The target is a xylose isomerase-like TIM barrel domain-containing protein from Rhodococcus opacus.

Target sequence: MEPIWTDRTSSGRQRIERTISKAAAAASELDTGVLMVPLAEDPAEANRDVQLEAAAHNLRIAANVAADNGMVIGIEPMKLLPGLLVRSISEAVAVIEATDHKSAGIIFDTGHASDTDGDVESAFAMAFPYMVLLQIVDQPGRVEPTTDSLPLIRIAAEALRRGYRGLVDLEHGWRDLSIAGERNGVDAIKSFDAAVQES

Starting minibinder: MKFRIIQIRVIGEDYLQVIIFEFAIDIKKKLSLEFLSSKEGKDEFIKEIFEALKDQFDLKLEGESPNYITIELKFK

Folding the sequences together gives this model.
Amino acid sequence: MEPIWTDRTSSGRQRIERTISKAAAAASELDTGVLMVPLAEDPAEANRDVQLEAAAHNLRIAANVAADNGMVIGIEPMKLLPGLLVRSISEAVAVIEATDHKSAGIIFDTGHASDTDGDVESAFAMAFPYMVLLQIVDQPGRVEPTTDSLPLIRIAAEALRRGYRGLVDLEHGWRDLSIAGERNGVDAIKSFDAAVQES
Amino acid sequence: MKFRIIQIRVIGEDYLQVIIFEFAIDIKKKLSLEFLSSKEGKDEFIKEIFEALKDQFDLKLEGESPNYITIELKFK
């Protein structure tokens, strides 16, 4: 990943604007509206606060271009990908608050939040005011949610109660990789969704 | 709840990643979920994405996961 998100030069700004415009064009062709931005750290800059401030500045530039094209920017805190600047929900909230743009927010992945923050429900409560996308993933192993996934049922139900009507994505594998296992996984997801609606 | 079909990641300048989810592949309501779970269904959606974007991007299938497909896009 390139550290373009911490580059505050005018050429850095132009690269971000051009890149987001092109990404928005692709998103429009594919009828999708959330652009995920992995904020790569700059290994040459030792001061993390300087990097976070630069990232917030550049995210606002990106969010302006995204908004002009009917899109939103999302950041996704995680530990799995080395070299990412934002690795916790509290860091993501700080960056999004500093970005201060309605078209920039947090992609909340329940699997990553479990890995980064431990208490996934507390992390969800922190992220929700800024959430632009919910990703439901059960742990261990990043697998399909089921009716036994009680914290995830509560999280999804709480999102709906608080008025979330955005997309829910399922970036995960299967507990059982066989054809029958995939079919059971699909059925489990349908039952999970029904349990959420009835909560 | 709505299930997402496509996620776009802005990996760097001139470099995007498109993730296509098996459950959420209902872009035009043409294919059943069971068909989309199959190799044939996945191959059909990959071809459709390539056709939609080939004029603007160099496209490469990056890899497979049980529930989703990743396509690399580089601007021409």
């Amino acid at each position: 990943m390139e550290p373009i998100w911490t580059d505050r030069t005018s050429s850095g700004r132009q690269r971000i604007e051009r890149t987001i415009s092109k990404a928005a064009a692709a998103a429009s062709e594919l009828d999708t509206g959330v652009l995920m931005v992995p904020l790569a750290e700059d290994p040459a800059e030792a001061n993390r606060d300087v990097q976070l401030e630069a990232a917030a500045h550049n995210l606002r530039i990106a969010a302006n271009v995204a908004a002009d094209n009917g899109m939103v920017i999302g950041i996704e805190p995680m530990k799995l990908l080395p070299g990412l600047l934002v690795r916790s929900i509290s860091e993501a909230v700080a960056v999004i608050e500093a970005t201060d743009h309605k078209s920039a927010g947090i992609i909340f992945d329940t699997g990553h939040a479990s890995d980064t923050d431990g208490d996934v429900e507390s992390a969800f409560a922190m992220a929700f005011p800024y959430m632009v996308l919910l990703q439901i993933v059960d742990q261990p192993g990043r697998v399909e949610p089921t009716t036994d996934s009680l914290p995830l049922i509560r999280i999804a139900a709480e999102a709906l109660r608080r008025g979330y009507r955005g997309l829910v994505d399922l970036e995960h594998g299967w507990r059982d990789l066989s054809i029958a296992g995939e079919r059971n996984g699909v059925d489990a997801i349908k039952s999970f969704d029904a349990a959420v609606q009835e909560s | 709840m709505k299930f997402r079909i496509i996620q776009i990641r802005v990996i760097g300048e001139d470099y995007l990643q498109v993730i296509i989810f098996e459950f959420a592949i209902d872009i035009k309501k043409k294919l059943s979920l069971e068909f989309l779970s199959s190799k044939e269904g996945k191959d059909e959606f990959i071809k459709e994405i390539f056709e939609a974007l080939k004029d603007q991007f160099d496209l490469k299938l990056e890899g497979e996961s049980p529930n989703y497909i990743t396509i690399e896009l580089k601007f021409k």

All structures and binding effects described here are computed rather than measured.

## Step 1: F23D

F23D lowers predicted affinity. The binder's F23 lies against target L170, W174, V186 and I189, whereas aspartate only grazes L170. A short, charged side chain is probably a poor substitute for a ring on this hydrophobic patch. The starting design remains the running best.

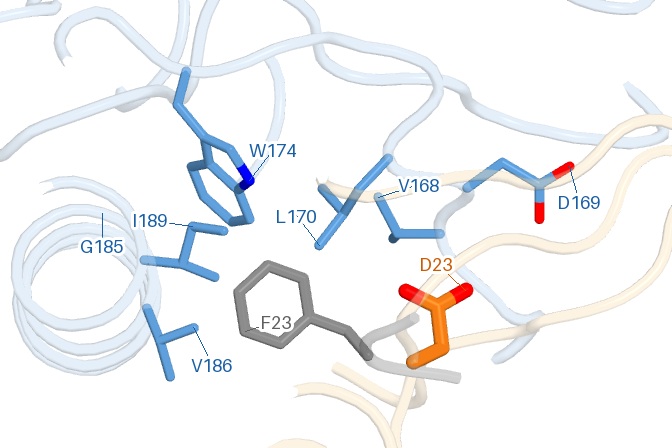
F23D near target L170, W174, V186 and I189, with the old side chain gray, the new one orange and target residues blue. Here and below, any dashes link polar atoms that lie close in one sampled model; some don't hold up in repeat predictions, and the text doesn't count them.

## Step 2: F21S + F23D + P66G

With F21S + F23D + P66G, predicted affinity is lower. Binder position 21 trades packing against target D169, L170 and E171 for a hydrogen bond to the L170 backbone, and position 66 loses target L177. This time D23 keeps most of the ring's neighbors and hydrogen-bonds to target H172. The new polar contacts apparently cannot replace two aromatic rings, though the mutations' separate effects are unknown.

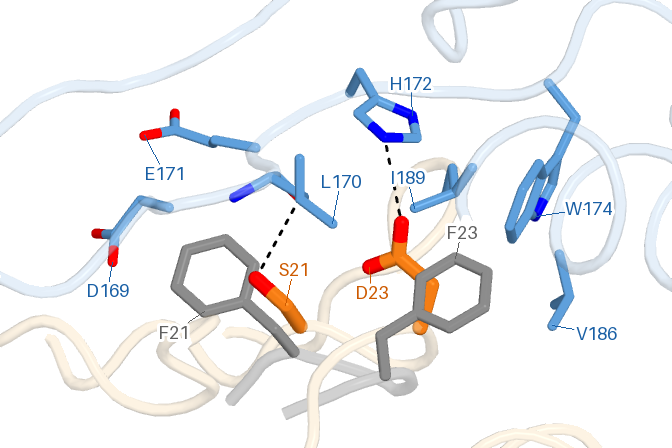
F21S and F23D beside target D169 through H172, W174 and I189.

## Step 3: G12E + L53I + F75N

Predicted affinity falls with G12E + L53I + F75N, and the variant cannot be placed on the target with confidence. Beforehand, binder G12 skims target E2, I4 and T19, L53 meets the helix at target A26, E29 and L30, and F75 rests on target K22. Without a reliable pose, the contacts cannot identify the cause.

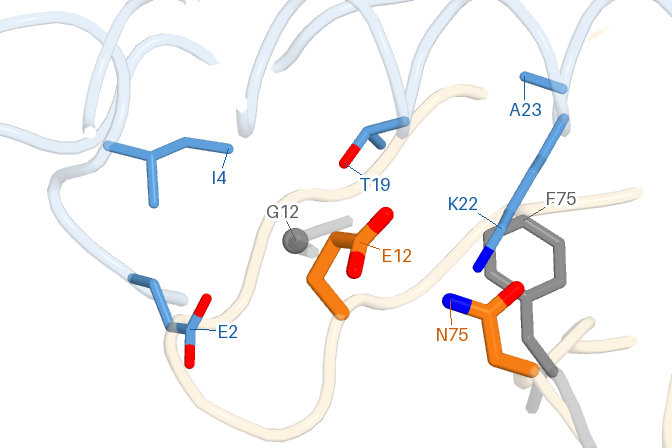
G12E and F75N laid onto the earlier pose, near target E2, T19 and K22.

## Step 4: I6S

I6S raises predicted affinity and becomes the running best. The binder's isoleucine sat against target L30. Serine keeps the backbone hydrogen bond to target T32, but in a shifted pose it contacts target L133 and L167 and hydrogen-bonds to D169. Binder I5 takes over at L30. The small hydroxyl side chain seems to allow an arrangement that adds a polar contact while keeping L30 covered.

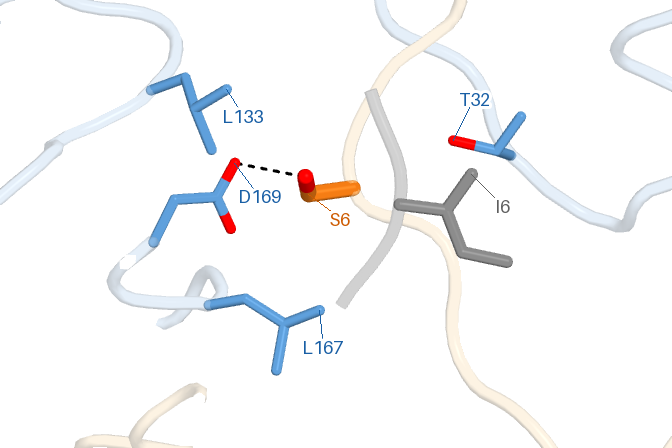
I6S near target T32, L133, L167 and D169, with the old binder laid onto the new pose.

## Step 5: I49V

I49V leaves predicted affinity about the same. In the binder's helix, I49 has no consistent target contact in the current pose, while valine touches target L30. Both side chains are branched and hydrophobic, which may explain the tolerance. The running best keeps isoleucine.

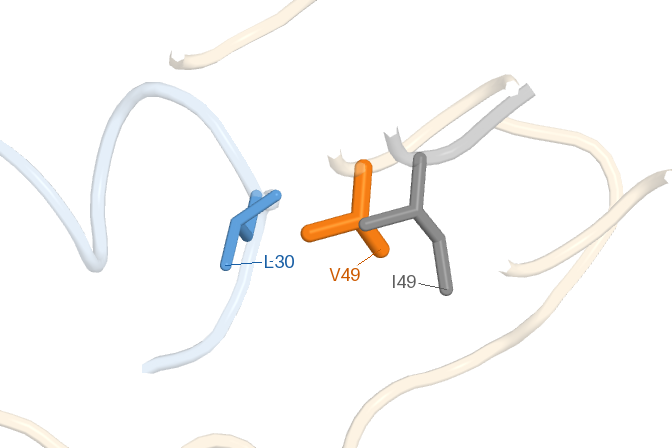
I49V beside target L30.

## Step 6: R4A + S6I + F21N

The combination R4A + S6I + F21N has lower predicted affinity. Binder position 6 returns to target L30 and loses its bond to D169, while binder I5 leaves L30 and T32, reversing much of the shift from step 4. A4 gains a backbone bond to target V168, and N21 replaces ring packing with a hydrogen bond to target D169. Undoing the serine plausibly contributes, as may losing the ring.

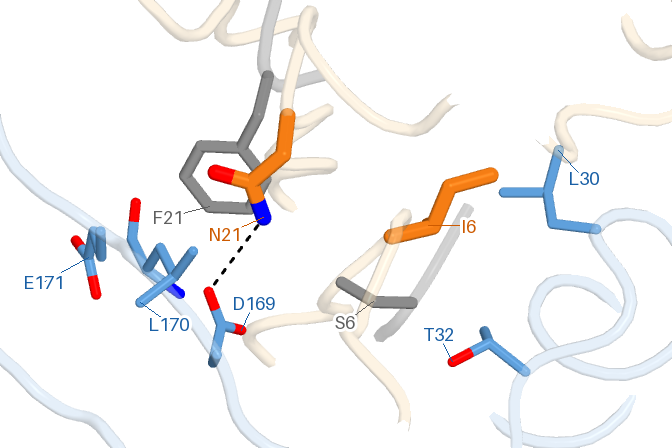
S6I and F21N near target L30, T32 and D169 through E171, with the old binder laid onto the new pose.

## Step 7: I19N + A24R + I27M

I19N + A24R + I27M gives higher predicted affinity, and all three mutations join the running best. Binder positions 19 and 24 previously only brushed the target. Now N19 hydrogen-bonds to target E171 and R24 lies against target L167. The flexible M27 keeps isoleucine's contacts with target L160, Y164, R165 and V168, reaches A156, and swaps a hydrogen bond to Q197 for backbone pairing with G166. Any of these could supply the gain.

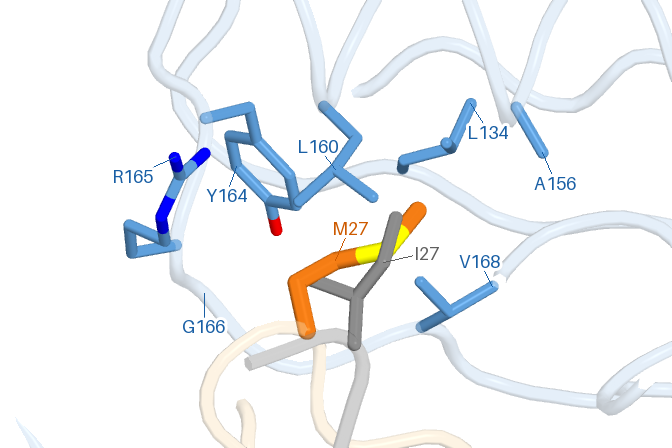
I27M among target A156, L160, Y164, R165, G166 and V168.

## Step 8: F57I

Predicted affinity drops with F57I. The binder's ring rests on target A26 and E29, whereas isoleucine makes no lasting contact, and binder I8 also loses A26. Hydrophobicity alone seems insufficient here, as the side chain must also reach the target helix.

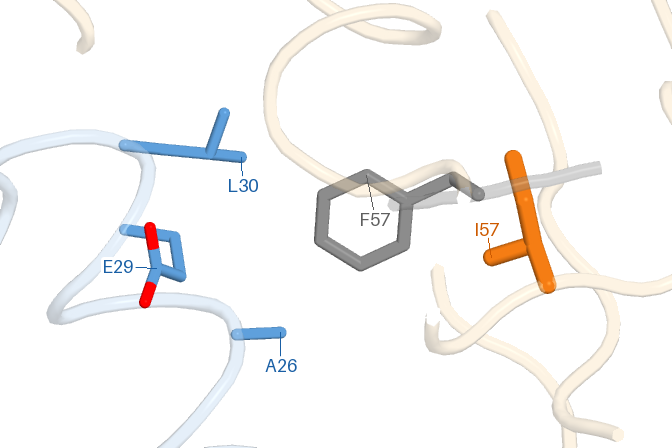
F57I facing target A26, E29 and L30.

## Step 9: Q7A + I11A + Y68R

Q7A + I11A + Y68R makes predicted affinity much lower. Binder Q7 contacts target V34 and L133 and hydrogen-bonds to Q135, all of which alanine loses. Position 11 is peripheral before and after, and position 68 still touches target E171. The pose moves, and binder R9 loses its salt bridge to E171. Removing the glutamine is the likeliest cause, but it is not tested alone.

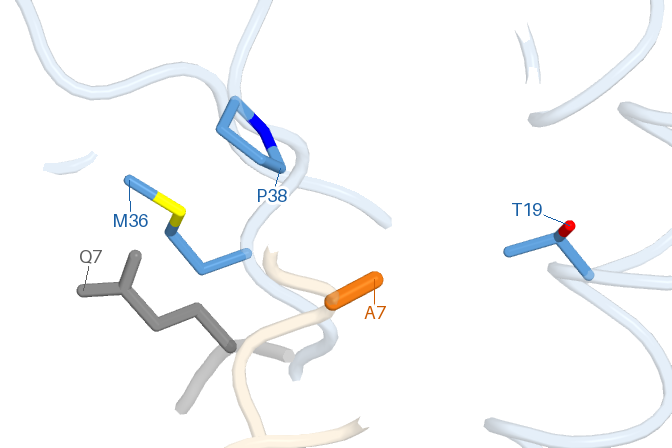
Q7A with target T19, M36 and P38, the old binder laid onto the new pose.

## Step 10: R4L

R4L sharply lowers predicted affinity. The binder's arginine touches target L167, and leucine adds L133, D169 and a backbone bond to V168. However, the pose shifts and binder I5 loses target L30 and T32, as in step 6. The local gains may come at the expense of a better arrangement of the whole N-terminal segment.

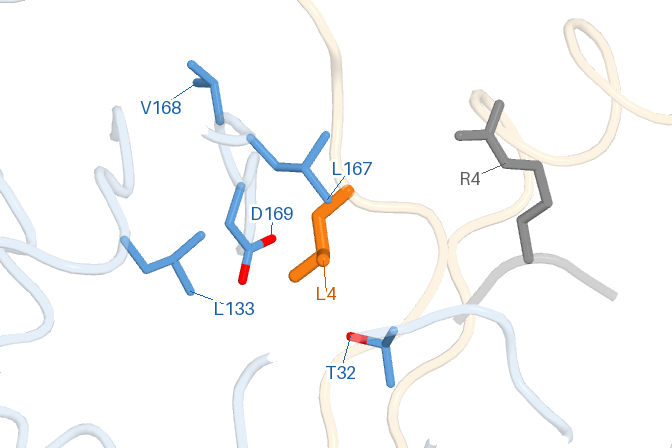
R4L near target L133 and L167 through D169, with the old binder laid onto the new pose.

## Step 11: N67K

For N67K, predicted affinity is lower. Binder N67 touches target H172 and W174 and hydrogen-bonds to the backbone of L170. Lysine still lies along this target loop but loses the bond, suggesting that a short polar side chain fits better.

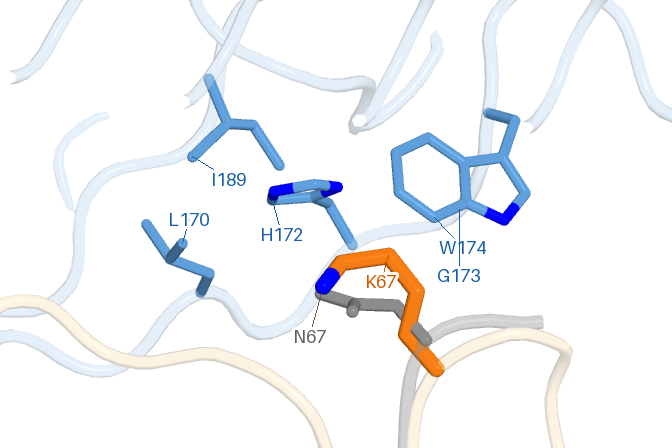
N67K beside target L170, H172, G173 and W174.

## Step 12: I8S

Predicted affinity plunges with I8S, and no reliable pose emerges. Binder I8 nestles against target A26, A27, L30 and T32 while its backbone pairs with target V34 and M36. Serine probably removes a hydrophobic anchor that holds this strand in place, a very different result from the same swap at position 6.

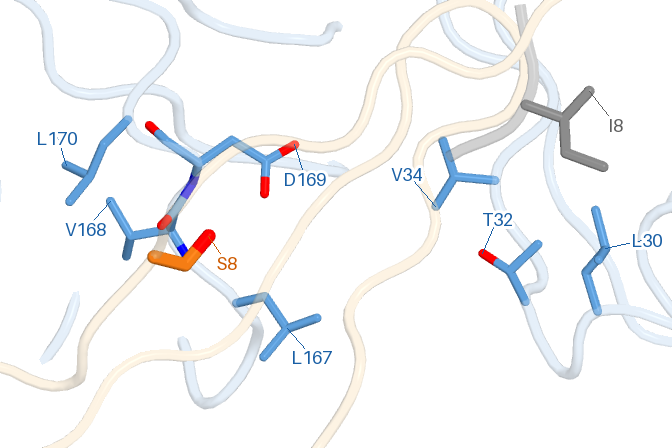
I8S laid onto the earlier pose, with target L30, T32, V34 and L167 through L170.

## Step 13: R4F + S6Y + L31S

R4F + S6Y + L31S results in far lower predicted affinity, and the binder adopts a different pose. F4 gains backbone bonds to target V168 and L170, but Y6 keeps none of serine's contacts. S31 likewise loses leucine's hold on target I189, K190 and D193. Tyrosine may be too bulky for its site, although all three mutations could contribute.

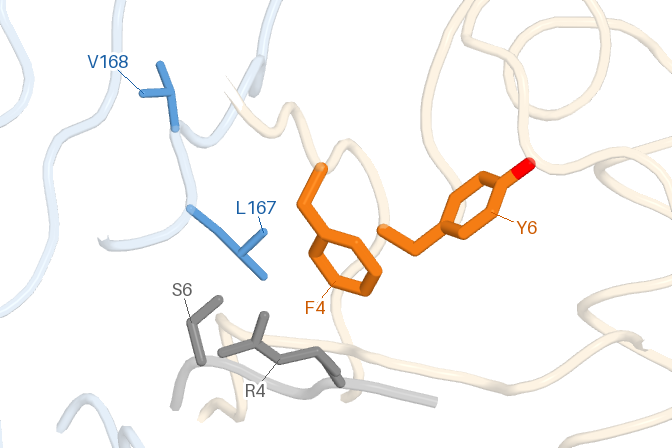
R4F and S6Y with target L167 and V168, the old binder laid onto the new pose.

## Step 14: M1F

Predicted affinity is essentially unchanged by M1F. Neither side chain holds a stable target contact at the binder's N-terminus, so the ring appears to have little to offer. The running best retains methionine.

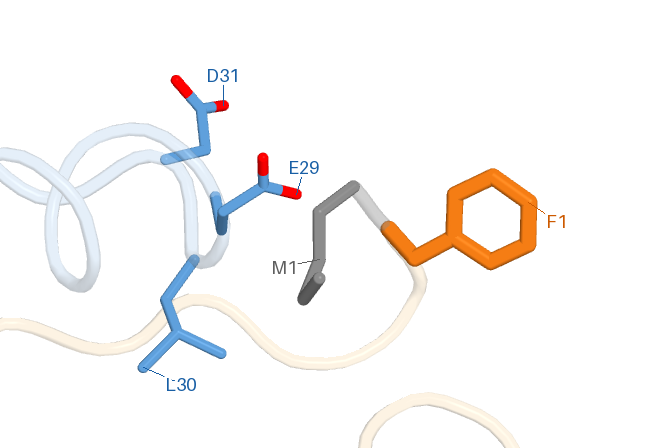
M1F near target E29, L30 and D31.

## Step 15: R9E + A52K + N67T

Predicted affinity rises with R9E + A52K + N67T, making this the running best. Binder T67 lies along target H172, G173 and W174 and hydrogen-bonds to the H172 backbone, the kind of bond lysine lacked in step 11. K52 only grazes target E29, where alanine made no regular contact. E9 stays on target M36 but replaces a salt bridge to E171 with a like-charge pairing, which should be unfavorable. Threonine may help, but the contacts do not fully explain the gain.

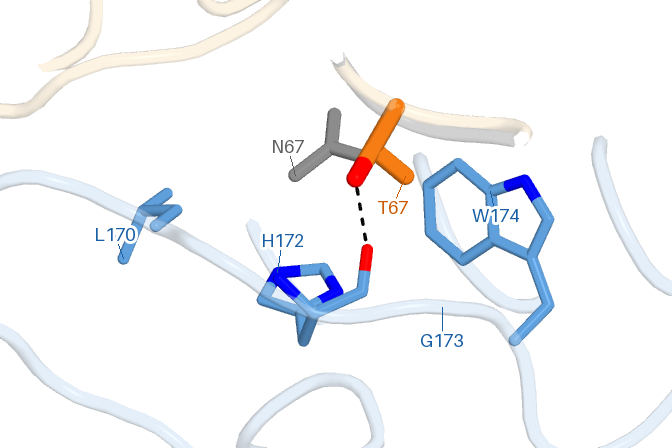
N67T beside target L170, H172, G173 and W174.

## Step 16: E22Y + F23S + D26M

E22Y + F23S + D26M leads to much lower predicted affinity. Binder position 22, previously uninvolved, now packs and pairs with target L170. Meanwhile, S23 leaves target W174, V186 and I189 for L167, and position 26 slips off L167. Losing the F23 ring probably matters, as it did in step 1.

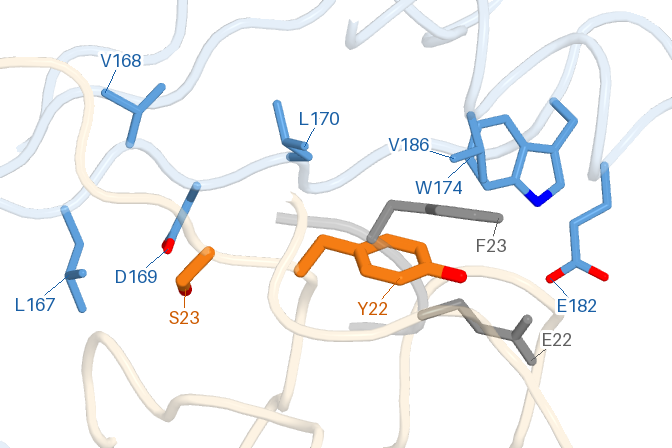
E22Y and F23S with target L167 through L170, W174 and V186, the old binder laid onto the new pose.

## Step 17: F23P + K52Q + F57S

With F23P + K52Q + F57S, predicted affinity falls steeply. Binder P23 keeps target W174 and I189 but loses V186, S57 loses target A26, and position 52 remains marginal. Binder S32 and L33 also lose their hydrogen bonds to the target. The result fits the earlier costs of replacing each phenylalanine, and proline may also disturb the binder's strand.

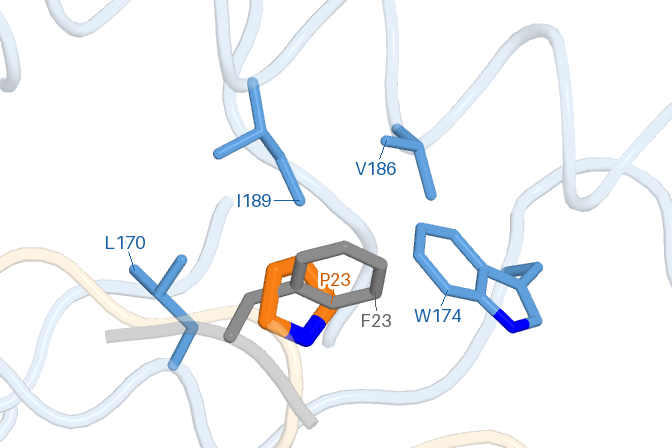
F23P facing target L170, W174, V186 and I189.

## Step 18: D26M

On its own, D26M lowers predicted affinity. Both binder side chains touch target L167, so the local contact does not explain the drop. The cost may lie elsewhere, since binder S32 loses its hydrogen bonds to target D193 and Q197. The running best keeps aspartate.

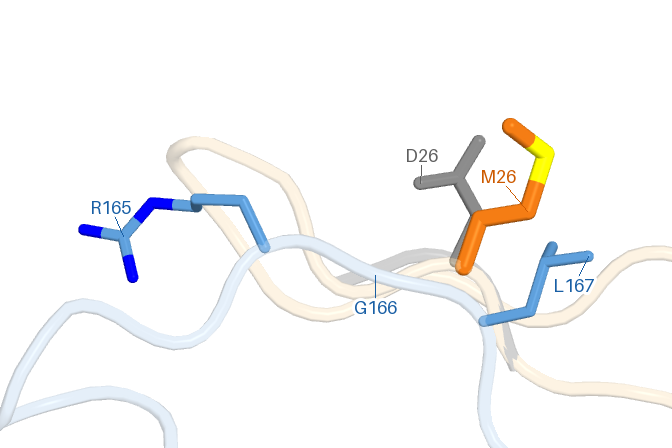
D26M beside target R165, G166 and L167.

## What the target favors

The best design overall comes from step 15 and carries I6S + R9E + I19N + A24R + I27M + A52K + N67T. Its modelled interface is confident, and its predicted affinity is far higher than the starting design's.

Final minibinder: MKFRISQIEVIGEDYLQVNIFEFRIDMKKKLSLEFLSSKEGKDEFIKEIFEKLKDQFDLKLEGESPTYITIELKFK

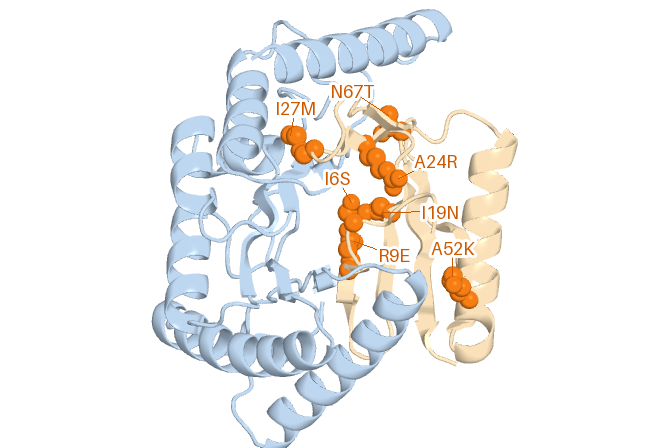
The final complex, with the target pale blue, the binder pale orange and side chains that differ from the start as orange spheres.

The predictions favor three hydrophobic anchors on the binder: I8 against target A26, A27, L30 and T32, F23 against target W174, V186 and I189, and F57 against target A26. These accompany backbone pairing, from binder I8 and V10 to the target's V34 to M36 strand, and from binder I25 and M27 to target V168 and G166.

They also favor precisely placed polar groups on the binder: a small serine at 6 for target D169, probably glutamine at 7 for target Q135, and a short hydrogen-bonding side chain at 67 for the backbone around target H172. Binder R4 and D26 are worth keeping, and F21 probably is too. N19, R24, M27, E9, K52 and T67 are supported only as parts of combinations, while positions 1 and 49 tolerate the hydrophobic swaps tried.

The predictions argue against shrinking the anchors or making them polar, putting bulk at binder position 6, and placing lysine at 67. They also warn against chasing extra contacts at position 4 when those pull binder I5 away from target L30 and T32.